Designing a minibinder against a bacterial thiamine-binding domain

An exposed strand beside a helix poses a mixed chemical problem. Its backbone offers hydrogen bonds, the neighboring helix presents greasy side chains, and charged groups lie nearby, so a partner has to replace water on several kinds of surface at once. That was the site here, on a bacterial thiamine-binding protein domain-containing protein.

The target sequence: MSIIVSTHYHVSGVKNDNDVRKALQALYDIFASGGLGQATFEITDHEYARLVVKHKDDVIPSVPAMNEALAKAGNYEIVQ

The starting minibinder, 66 residues long: DEIDKEIEKYLIEYLKKNYDEYEIIIKLPNMIIFVARSSKRKEIVMIDMKNPEEKLEFLKELLEQQ

All structures and binding outcomes below were computed predictions, and none was measured.

In the starting model, the binder's third strand paired with the target's, with backbone hydrogen bonds from binder Ile44 and Met46 to target Phe41 and Ala39. Their side chains reached toward the target helix, while the binder's second helix covered target Ile4. This design was the first lead, and every substitution below was in the binder.

For aspartate 48 to tyrosine with phenylalanine 58 to isoleucine, predicted binding was far lower. Asp48 had rested against target Tyr28 and Ala32, and Phe58 against target Ile4, Gly37 and Lys54. The variant could not be placed reliably, so crowding at 48 and lost aromatic packing at 58 were only possible explanations.

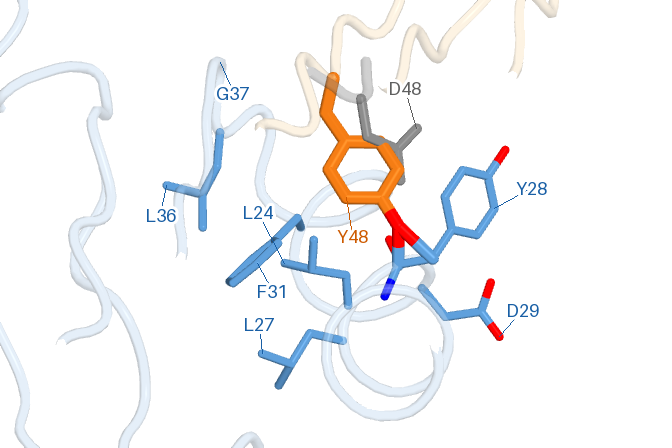
Aspartate 48 to tyrosine near target Tyr28 and Phe31, with the old side chain gray, the new one orange and target residues blue. In every panel, a dashed line is a polar contact in that particular model; a bond that most other predictions lack is treated as absent in the text.

In silico, lysine 42 to tyrosine, isoleucine 47 to threonine and aspartate 48 to threonine lowered affinity. Lys42 had formed a salt bridge with target Asp17, Ile47 had touched target Gln38, and Asp48 had met the target helix. Losing the charge pair may have hurt, but no dependable bound structure emerged.

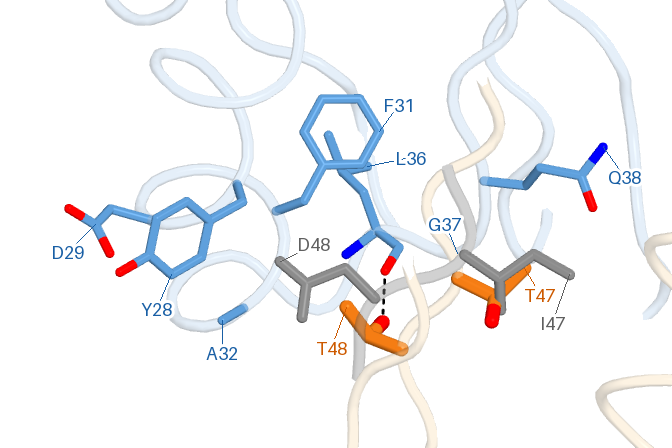
Aspartate 48 and isoleucine 47, each changed to threonine, near target Tyr28, Ala32 and Gln38.

Engineered into the current lead, glutamate 43 to histidine and lysine 50 to isoleucine preserved predicted binding. His43 still lay against target Thr40, and Ile50 against target Ala32. A negative charge beside target Glu42 disappeared, and binder Arg41 gained a salt bridge to that residue, without evident benefit.

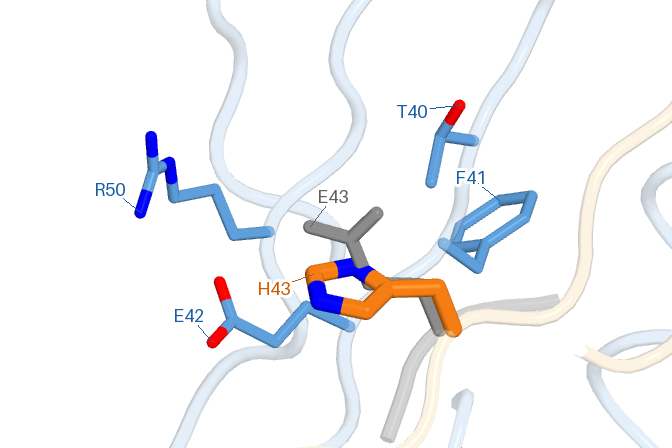
Glutamate 43 to histidine beside target Thr40 and Glu42.

For valine 45 to serine with methionine 49 to glutamate, modelled binding held steady. Val45 had packed against target Gln38 and Thr40, whereas serine kept the Thr40 contact and added a hydrogen bond to it. Glu49 reached target Gly37, where methionine had made no lasting contact.

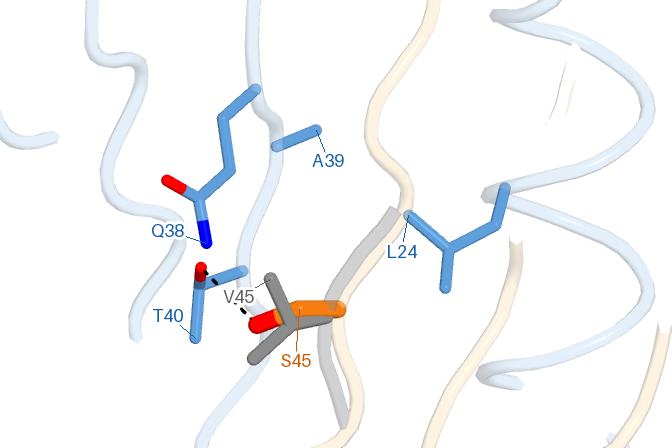
Valine 45 to serine beside target Gln38 and Thr40.

Isoleucine 44 to leucine with aspartate 48 to alanine was not expected to alter affinity. Leu44 retained its backbone pairing and its contact with target Val20 but lost target Asp17 and Leu24. Ala48 stayed on target Tyr28, left Ala32 and gained a backbone hydrogen bond to target Gly37. Gains and losses may have cancelled.

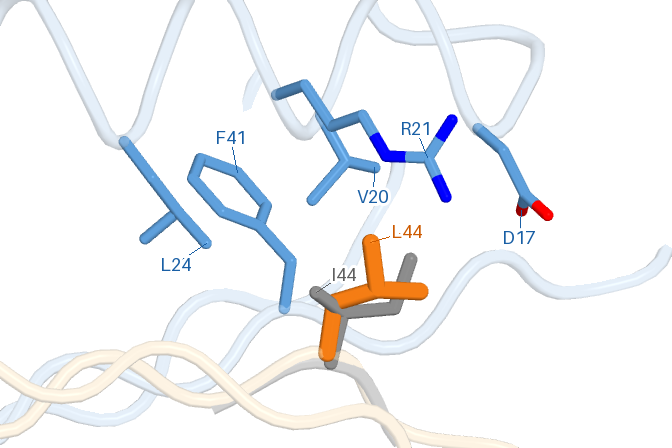
Isoleucine 44 to leucine near target Asp17, Val20 and Leu24.

Built into the current lead, still the starting design, valine 45 to serine and aspartate 48 to alanine greatly tightened predicted binding, and both were carried forward. Ser45 again hydrogen bonded to target Thr40. Ala48 kept aspartate's contacts with target Tyr28 and Ala32 while pairing with the backbone of target Gly37. Binder Lys50 gained a backbone bond to target Ala32, and binder Arg41 a salt bridge to target Glu42.

A small, uncharged residue at 48 plausibly let the strand settle closer. Each substitution had already appeared in a neutral variant, so either they needed each other or their earlier partners had masked a benefit.

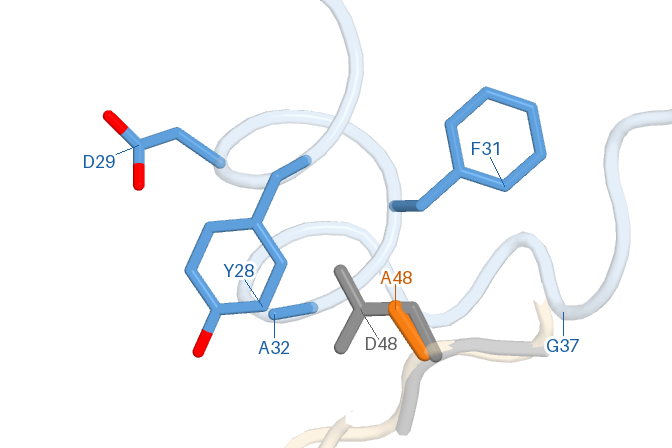
Aspartate 48 to alanine near target Tyr28, Ala32 and Gly37.

For glutamate 13 to leucine, serine 39 to glycine and lysine 40 to glycine, computed binding was higher, and all three joined the lead. None of these positions consistently touched the target before or after, so contacts did not explain the gain. The glycines may have eased the loop preceding the binding strand.

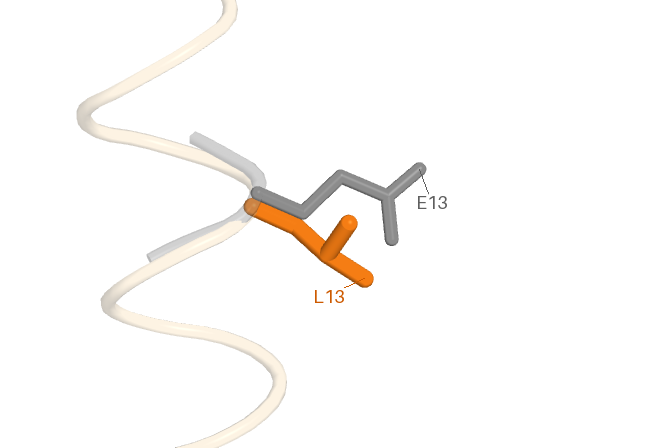
Glutamate 13 to leucine, with no target residue close enough to draw.

In silico, lysine 42 to arginine with glutamate 57 to isoleucine left affinity about the same. Arginine maintained the positive charge and the salt bridge to target Asp17. Position 57, in the binder's second helix, only grazed target Lys56 with either side chain.

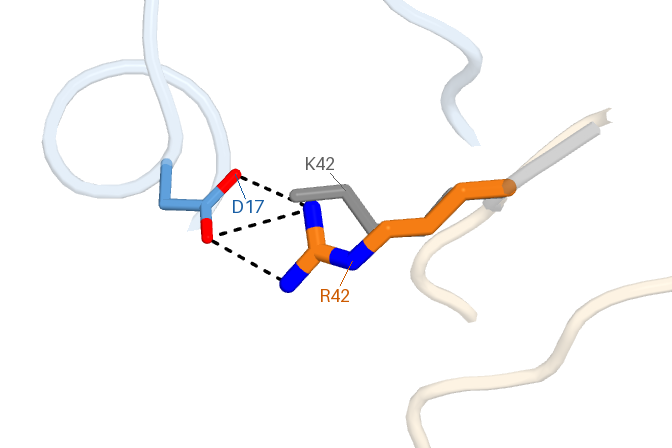
Lysine 42 to arginine beside target Asp17.

Introduced together, arginine 41 to alanine and lysine 42 to leucine sharply loosened predicted binding. Their respective salt bridges to target Glu42 and Asp17 vanished, leaving Ala41 without a steady partner and Leu42 just brushing the target. Binder Ser45 also lost hydrogen bonds to target Gln38 and Ala39. The positive charges probably helped anchor the strand, though their separate contributions were unresolved.

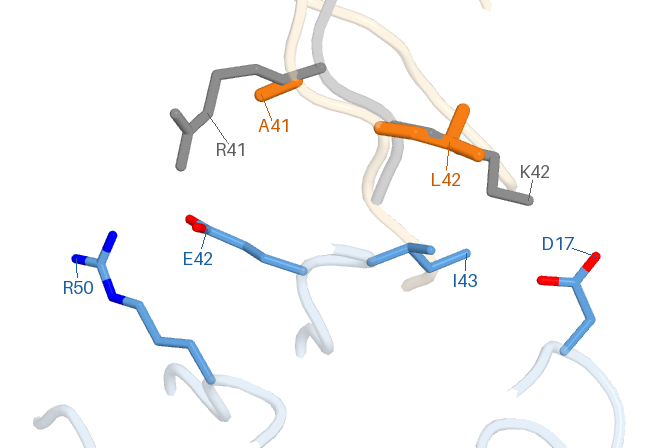
Arginine 41 to alanine and lysine 42 to leucine near target Asp17 and Glu42.

For aspartate 4 to glutamate with lysine 9 to glutamate, predicted binding was steady. Both sat in the binder's first helix without persistent target contacts, which may be why even a charge reversal was tolerated.

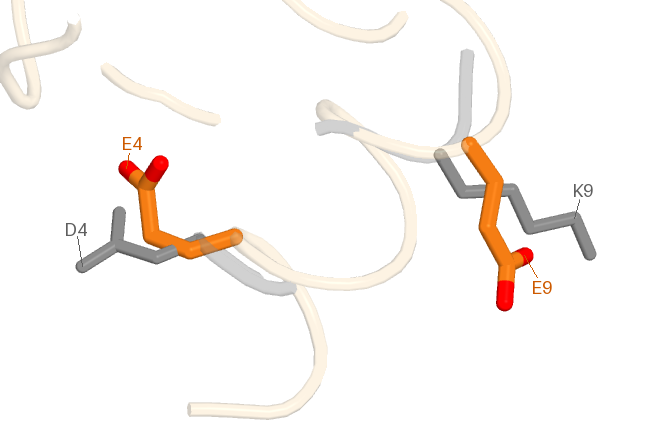
Aspartate 4 and lysine 9, each changed to glutamate, with no target residue near enough to show.

Glutamate 43 to methionine with leucine 62 to isoleucine made little difference to computed affinity. Met43 kept the contact with target Thr40 and lay against target Glu42 without glutamate's like charge, while Ile62 stayed on target Ile4. As with histidine, removing the apparent repulsion brought no clear reward.

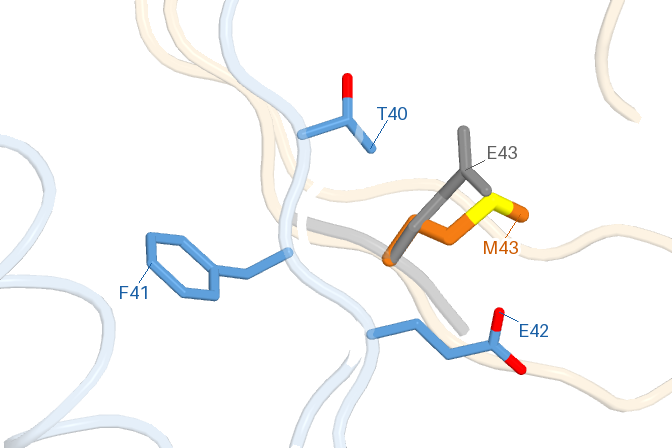
Glutamate 43 to methionine beside target Thr40 and Glu42.

Engineered into the current lead, alanine 48 to glycine and lysine 55 to arginine loosened modelled binding. Gly48 kept the backbone bond to target Gly37 but no longer touched target Tyr28, and binder Lys50 lost its bond to target Ala32. Position 55 had no stable contact either way, making the missing methyl group and added flexibility at 48 the likelier cause.

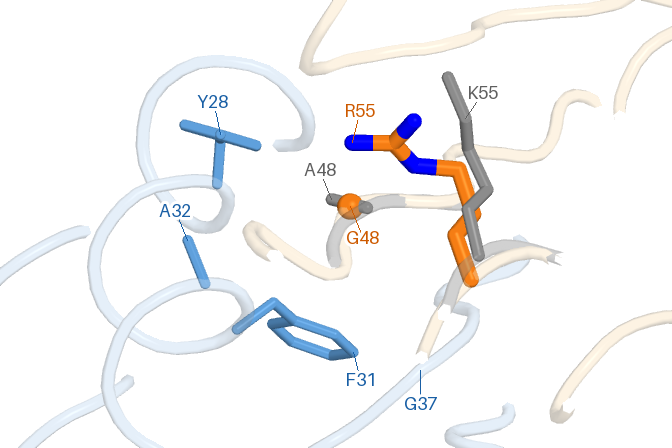
Alanine 48 to glycine and lysine 55 to arginine, with target Tyr28, Ala32 and Gly37.

For isoleucine 47 to serine with leucine 62 to histidine, predicted binding was much lower. Ile47 had leaned on target Gln38 and Leu62 on target Ile4. Polar replacements may have weakened that packing, although the variant's placement was too uncertain to tell.

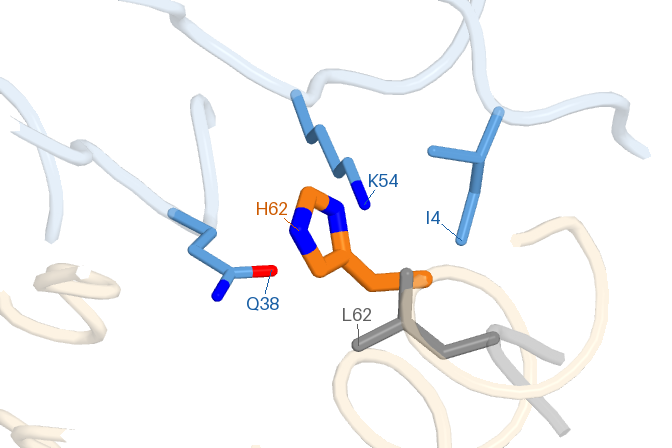
Leucine 62 to histidine, laid onto the earlier design's pose, near target Ile4, Gln38 and Lys54.

In silico, methionine 46 to tyrosine with alanine 48 to phenylalanine lowered affinity steeply. Met46 had nestled among target Leu24, Leu27, Tyr28 and Phe31, of which tyrosine reached only Leu24. Phe48 spread from target Tyr28 onto Phe31 and Ala32, but binder Ser45 and Lys50 lost hydrogen bonds to the target backbone. The rings may have been too bulky for a close fit.

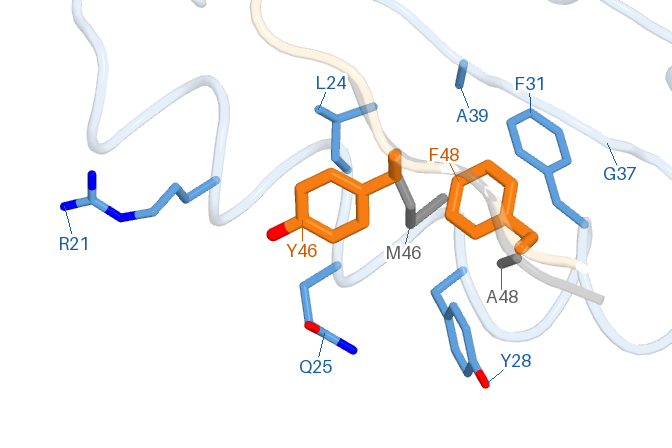
Methionine 46 to tyrosine and alanine 48 to phenylalanine near target Leu24, Tyr28 and Phe31.

Placed in the current lead, methionine 46 to isoleucine and alanine 48 to tryptophan greatly weakened predicted binding. Ile46 likewise kept only Leu24 from that target cluster. Trp48 packed broadly and hydrogen bonded to the backbone of target Phe31, yet binder Ser45 lost its bonds to target Gln38 and Ala39. Extra contact at 48 apparently could not replace the fit of flexible methionine and small alanine.

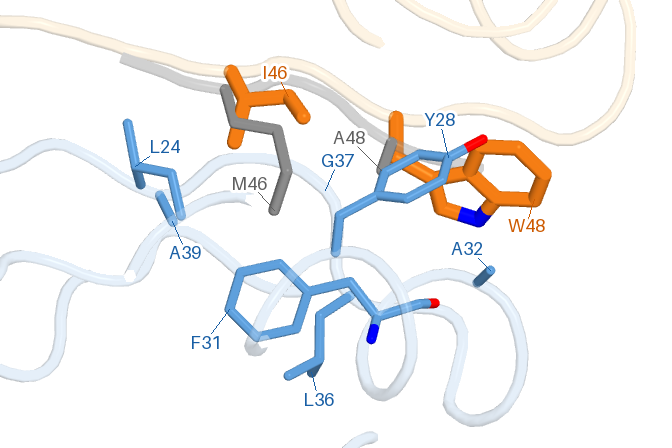
Methionine 46 to isoleucine and alanine 48 to tryptophan near target Leu24, Phe31 and Leu36.

For isoleucine 44 to tyrosine with lysine 55 to leucine, predicted binding was higher, and both were kept. Tyr44 retained the contacts with target Asp17, Val20 and Phe41 and added a hydrogen bond to Asp17, which isoleucine and leucine side chains cannot offer. Elsewhere, binder Tyr14 bonded to target Gln38 and binder Ala48 reached target Phe31. Leu55, like lysine, made no steady contact, so tyrosine seemed the likelier contributor, though it was never tested alone.

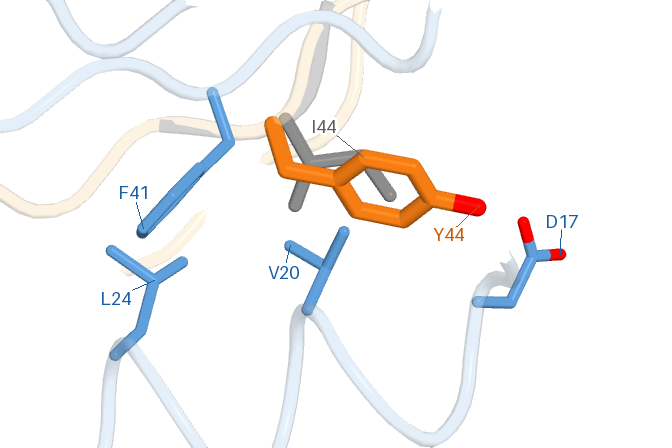
Isoleucine 44 to tyrosine near target Asp17, Val20 and Phe41.

That variant was the best overall, with a confidently modelled interface and far better predicted binding than the start. It carried Leu13, Gly39, Gly40, Tyr44, Ser45, Ala48 and Leu55.

Its sequence: DEIDKEIEKYLILYLKKNYDEYEIIIKLPNMIIFVARSGGRKEYSMIAMKNPEELLEFLKELLEQQ

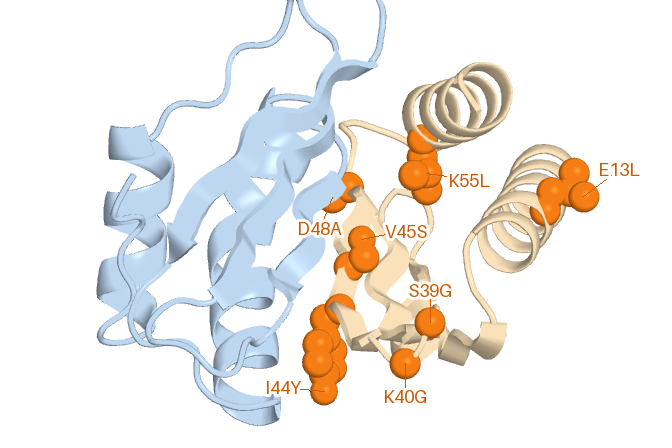
The final complex, with the target pale blue, the binder pale orange and side chains that differ from the start as orange spheres.

The predictions favored an interface carried by binder positions 41 to 48, paired with the target strand. They favored positive residues at 41 and 42 facing target Glu42 and Asp17, tyrosine at 44 for both packing and hydrogen bonding, serine at 45 beside target Thr40, methionine at 46 in the hydrophobic cluster, and alanine at 48 against the target helix. Hydrophobic residues at binder positions 47, 58 and 62 appeared worth keeping, while 43 was tolerant. Because substitutions came in groups, these preferences remained inferences, but the predictions disfavored removing both positive charges, making 47 and 62 polar, replacing Met46 while enlarging 48, and putting glycine or an aromatic ring at 48.